The target, a response regulator: MKETEKVLKKKLLIVEDNQDSRELVIKVLSNRDYQLIEAVDGEDGQEKAIAEQPDIILLDISLPKMGGYEVAENLRLREEFKHTPIIALTAHAMKGDEEKALHGGFSGYISKPINVRELPKQIESYVKKIK

The starting antibody Fv: VH: EVQLQESGPSLVKPSQTLSLTCSVTGDSVTSGFWSWIRKFPGNKLEYMGYINFEGFTNYHPSLKSRISITRDTSKNQYYLQLNSVTTEDTATYYCARARGDYWGQGTSVTVSS VL: DIVLTQSPATLSVTPGDSVSLSCRASQSVIDFLHWYQQKSHESPRLLIKYATTLESGIPSRFSGSGSGTDFTLSINSVETEDFGMYFCQQLFVRSSTFGGGTKLEIK

The site is mostly helical. Target E43, Q46, E47 and I50 form one stretch, and E70, E73, N74 and L77 another, followed by R78 and E79 in a loop. Target M66 and the segment from K100 to G105 also contribute. Antibody residues are marked HC (heavy chain) or LC (light chain) and numbered sequentially along each chain. All structures and binding effects here are model predictions, so experiments might show something different. Each variant is compared with the parent, the best design so far.

What happens to binding if we introduce LC F32L? Predicted binding decreases sharply. The ring of LC F32 lies against target Q46, I50, N74 and R78, spanning both helical stretches. Leucine probably cannot cover that surface, although the variant yields no reliable structure to inspect.

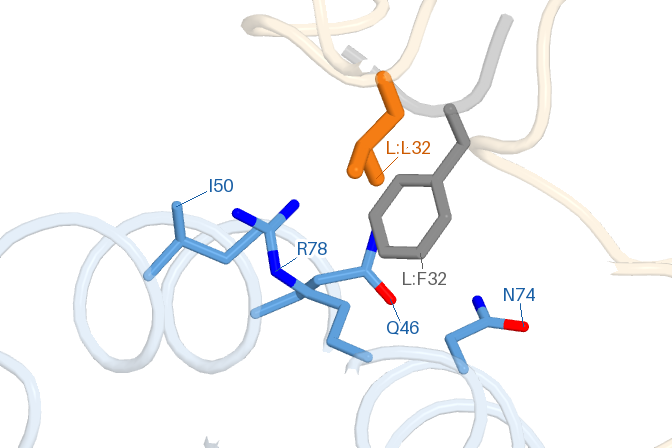
LC F32L beside target Q46, I50, N74 and R78, with the old side chain gray, the new one orange and target residues blue. Only one of the repeated predictions is pictured each time, with dashes for its possible hydrogen bonds; the text goes by what most predictions agree on, which may be fewer bonds.

Compared with the parent, does LC R94N improve binding? No, predicted binding declines steeply. LC R94 forms a salt bridge with target E73, rests against E70 and hydrogen-bonds to it through its own backbone. The new contacts are uncertain, but short, neutral asparagine cannot supply the salt bridge, a likely reason for the loss.

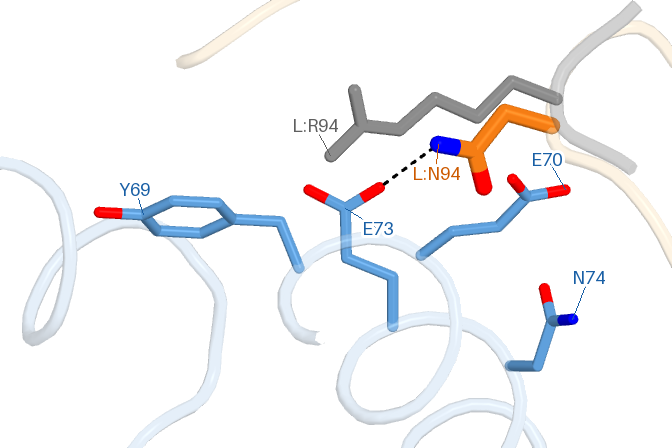
LC R94N with target Y69, E70, E73 and N74.

Does LC Y50E bind more tightly or more loosely than the parent? Far more loosely, the model predicts. LC Y50 leans on target R78. Glutamate could in principle pair with arginine, yet no dependable complex emerges, suggesting that opposite charge is no substitute for the ring.

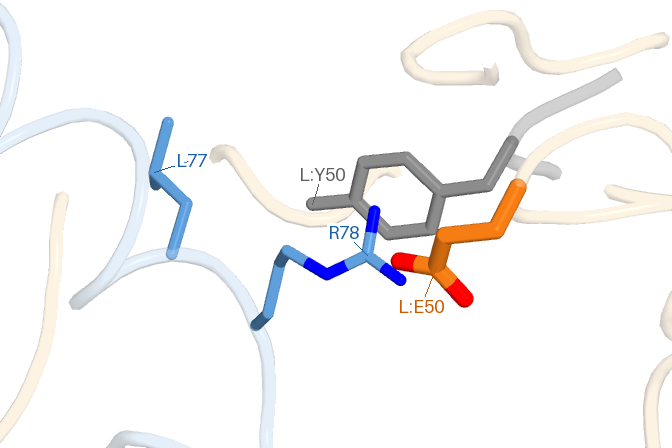
LC Y50E with target L77 and R78.

If we introduce HC F33G, what happens to binding? It is predicted to fall a long way. HC F33 covers target E73 and L77. The model cannot place the variant with confidence, but removing the side chain presumably leaves a gap beside the hydrophobic target leucine.

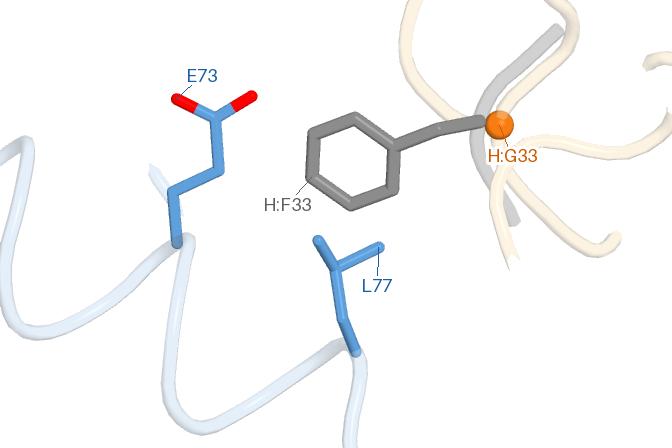
HC F33G with target E73 and L77.

Is LC Y50S an improvement on the parent? No, computed binding is much weaker, and the bound arrangement is unclear. Serine keeps a hydroxyl but lacks the ring and the reach that met target R78, so tyrosine's broad face seems to be what counts.

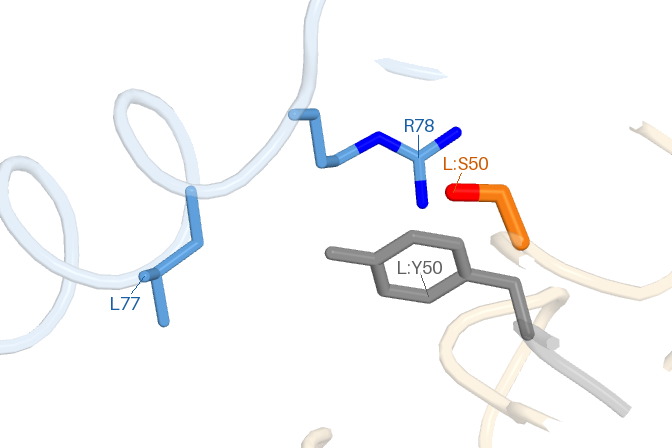
LC Y50S near target L77 and R78.

Does HC A98M hold the target more tightly or more loosely? More tightly than the parent, by prediction. Alanine makes no lasting contact, whereas the longer methionine reaches target L77. This added hydrophobic contact plausibly explains the gain, and the replacement is carried forward.

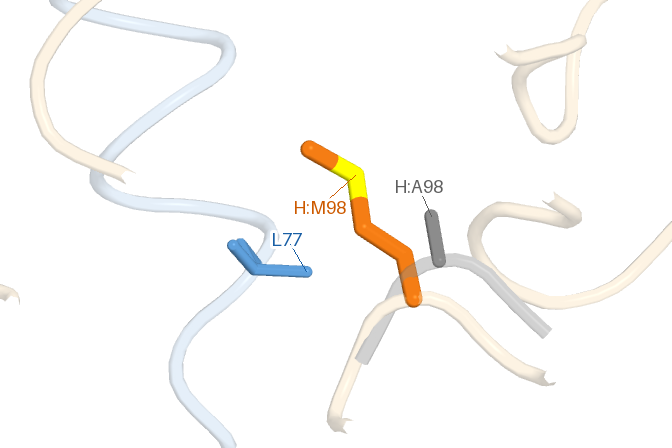
HC A98M with target L77.

What does introducing LC I30K do to binding? Modelled binding drops heavily. In the parent, LC I30 sits against target E43, Q46 and E47. Lysine looks suited to those acids, but gives no trustworthy structure. The compact, branched shape of isoleucine may matter more than a flexible positive charge.

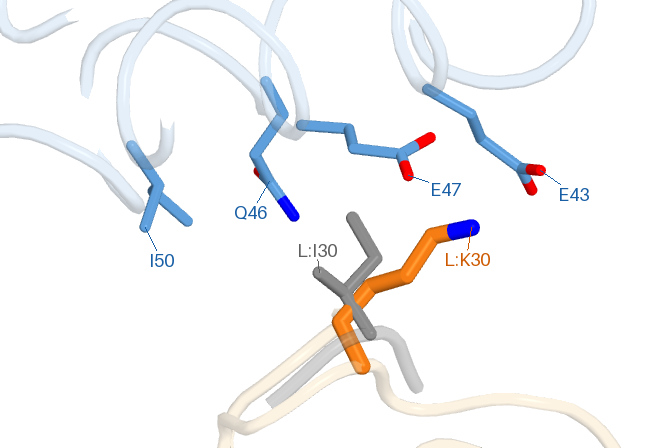
LC I30K with target E43, Q46, E47 and I50.

Does HC M98Y improve on the parent? No, expected binding declines greatly. Methionine can bend to fit against target L77, while tyrosine's rigid ring may be too bulky. With no reliable complex for the variant, crowding remains an inference.

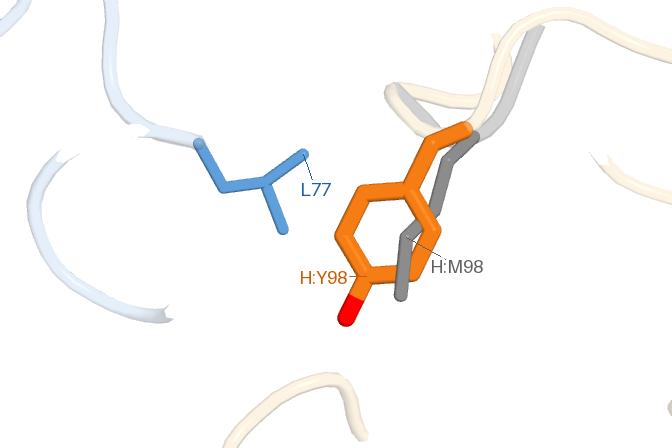
HC M98Y laid onto the parent's pose, beside target L77.

Is binding tighter or looser with HC E54G? Tighter, according to the model. HC E54 touches and hydrogen-bonds to target H103, which glycine only grazes. In exchange, HC F53 gains contact with target G104, and HC F56 with target K100. Glycine may let the loop settle its rings more closely. The replacement joins HC A98M in the parent.

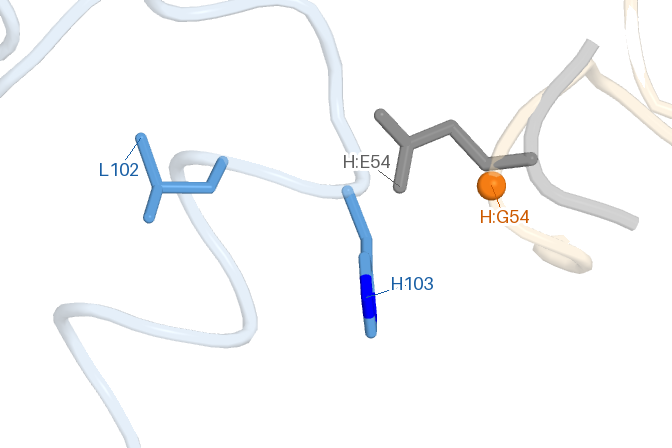
HC E54G with target L102 and H103.

What happens when LC Y50V is introduced? Predicted binding decreases severely, and no convincing complex forms. Valine is hydrophobic but probably too short to replace tyrosine against target R78. Like glutamate and serine, it lacks a flat ring for the arginine to lie on.

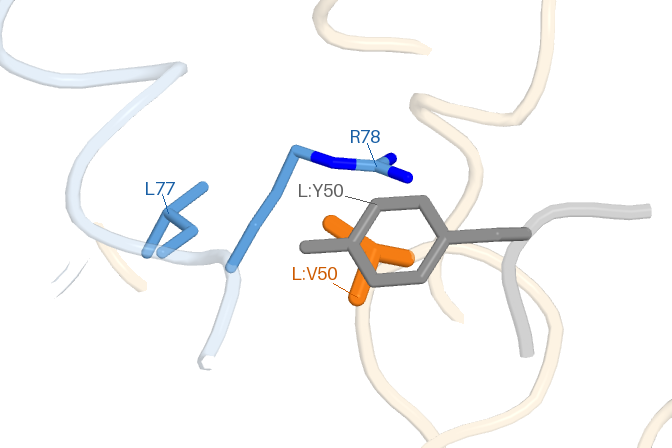
LC Y50V beside target L77 and R78.

Compared with the parent, does HC M98N bind better? No, predicted binding is on a par. Asparagine still meets target L77. HC F53 picks up target H103, while HC R99 loses its salt bridge to target E79. Fit may therefore matter more than strict hydrophobicity at HC 98. The parent keeps methionine.

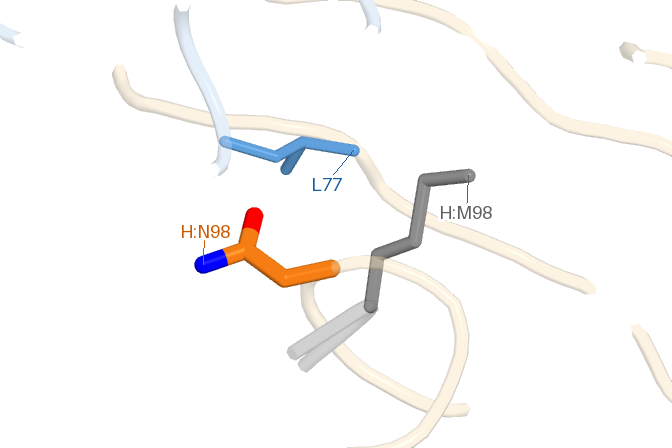
HC M98N with target L77.

Does the LC S28D variant bind more tightly or more loosely? Much more loosely, in the prediction. LC S28 only brushes target E43 and E47, but aspartate puts a negative charge close to both. Repulsion is the likely cause, even from the rim of the interface.

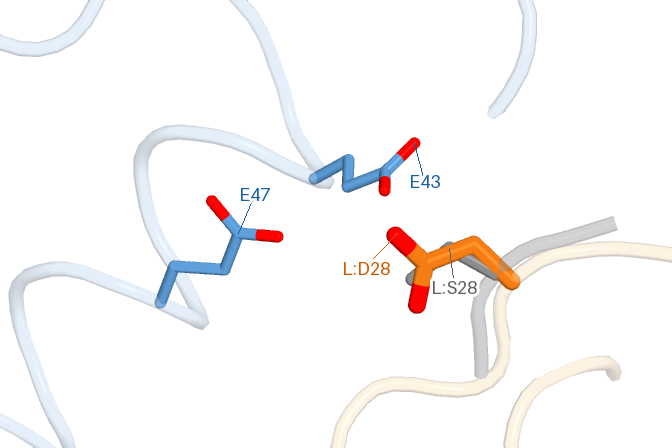
LC S28D with target E43 and E47.

Suppose we introduce LC S95P: what happens to binding? It is predicted to increase. Neither residue touches the target consistently. HC F53 gains contact with target H103, while LC I30 loses target Q46 and LC R94 loses its backbone hydrogen bond to target E70. These shifts do not clearly explain the gain, though proline may stiffen the loop in a useful shape. The replacement is kept.

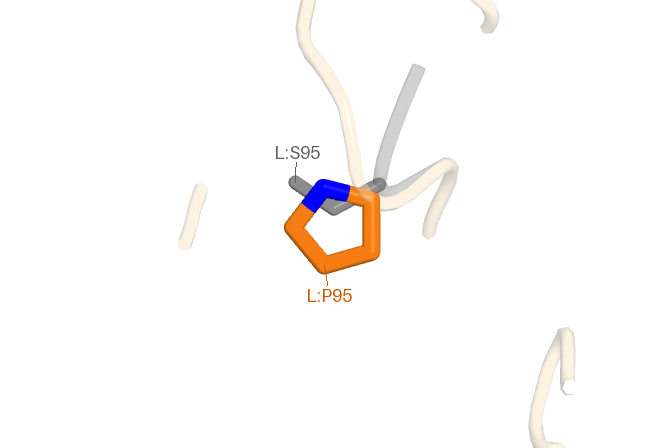
LC S95P, with no target residue close enough to be drawn.

Does HC F53W give better binding than the parent? No, computed binding is about level. Phenylalanine lies along target H103, G104 and G105. Tryptophan keeps both glycines, reaches target R76 and hydrogen-bonds to the backbone of target H103. The new contacts bring no evident net benefit, so phenylalanine stays.

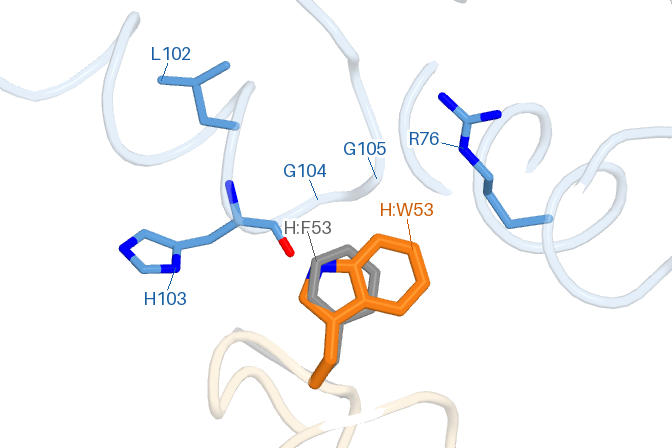
HC F53W with target R76, L102, H103, G104 and G105.

Is HC N58T a tighter or looser binder than the parent? Neither; it is expected to bind about as well. Asparagine only skims target E70, and threonine has no stable contact. HC R99 loses a hydrogen bond to the backbone of target L77, apparently at little cost. The parent is unchanged.

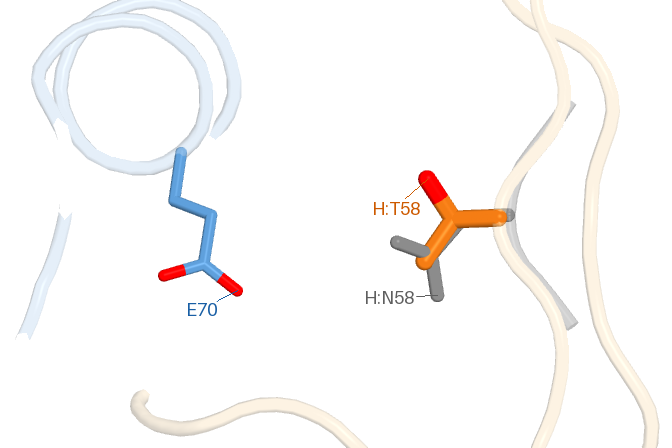
HC N58T with target E70.

What happens if LC F32L is introduced into the current parent? Predicted binding decreases. Leucine retains target N74 but loses the ring's contacts with target I50 and R78. A new backbone hydrogen bond between HC G54 and target H103 does not appear to compensate. This supports the idea that the position needs a broad side chain.

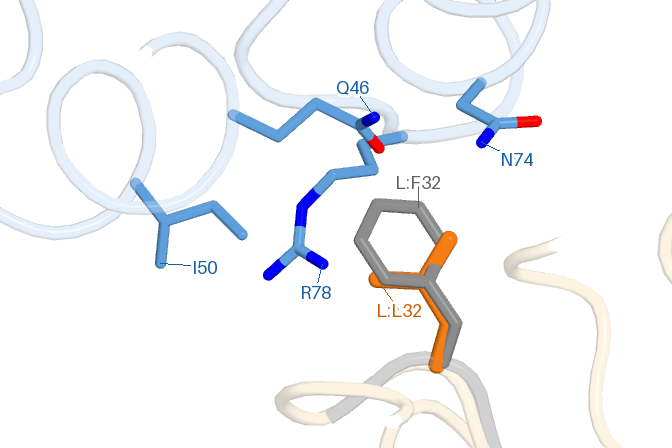
LC F32L with target Q46, I50, N74 and R78.

Does LC F92L improve binding over the parent? No, the two are comparable in the model. Leucine gives up target E43 and Q46 but keeps the contact with target M66 and the hydrogen bond from its own backbone to target N74. LC F32 now meets target Q46, perhaps offsetting the loss. The replacement is not adopted.

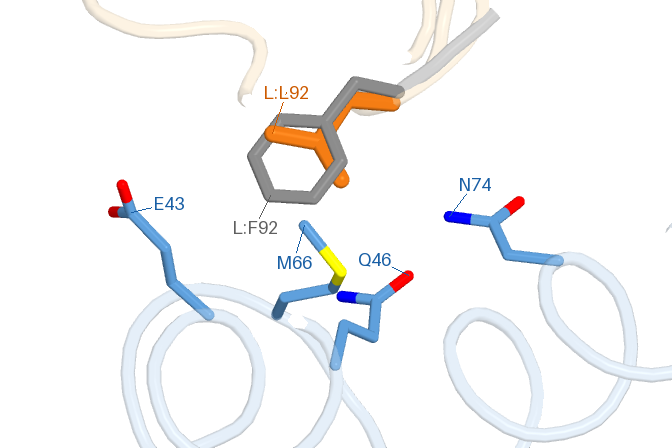
LC F92L with target E43, Q46, M66 and N74.

The best design carries HC A98M/E54G and LC S95P, and is predicted to bind far better than the starting antibody: VH: EVQLQESGPSLVKPSQTLSLTCSVTGDSVTSGFWSWIRKFPGNKLEYMGYINFGGFTNYHPSLKSRISITRDTSKNQYYLQLNSVTTEDTATYYCARMRGDYWGQGTSVTVSS VL: DIVLTQSPATLSVTPGDSVSLSCRASQSVIDFLHWYQQKSHESPRLLIKYATTLESGIPSRFSGSGSGTDFTLSINSVETEDFGMYFCQQLFVRPSTFGGGTKLEIK

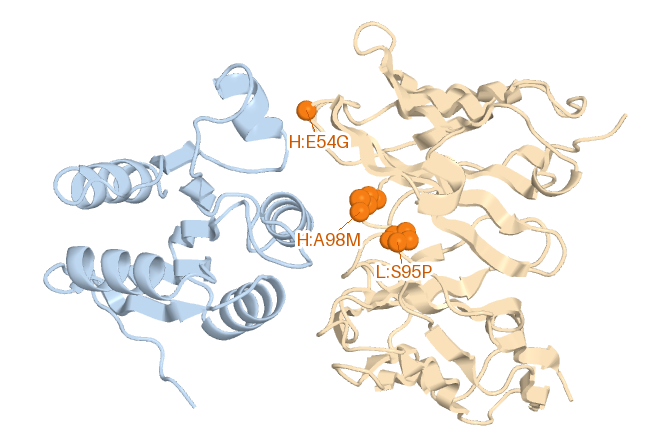
The final complex, with the target pale blue, the antibody pale orange and side chains that differ from the start as orange spheres.

For this target, the predictions favor aromatic rings at the center of the interface: HC F33 against target E73 and L77, LC F32 across target I50, N74 and R78, and LC Y50 against target R78. They also favor a long, positive side chain at LC 94 for target E73, and isoleucine over lysine at LC 30. The best design also has hydrogen bonds from HC Y50 and HC N52 to target E73, and salt bridges from LC D31 to target R78 and HC R99 to target E79, although no variant replaces those residues.

Around this core, the model prefers a medium-sized side chain at HC 98 that reaches target L77, glycine at HC 54 and proline at LC 95, the latter two perhaps for loop shape. HC 53, HC 58 and LC 92 tolerate the similar residues tried. The changes to avoid are removing the central rings, giving up the arginine at LC 94, putting a residue as bulky as tyrosine at HC 98, and placing negative charge beside target E43 and E47.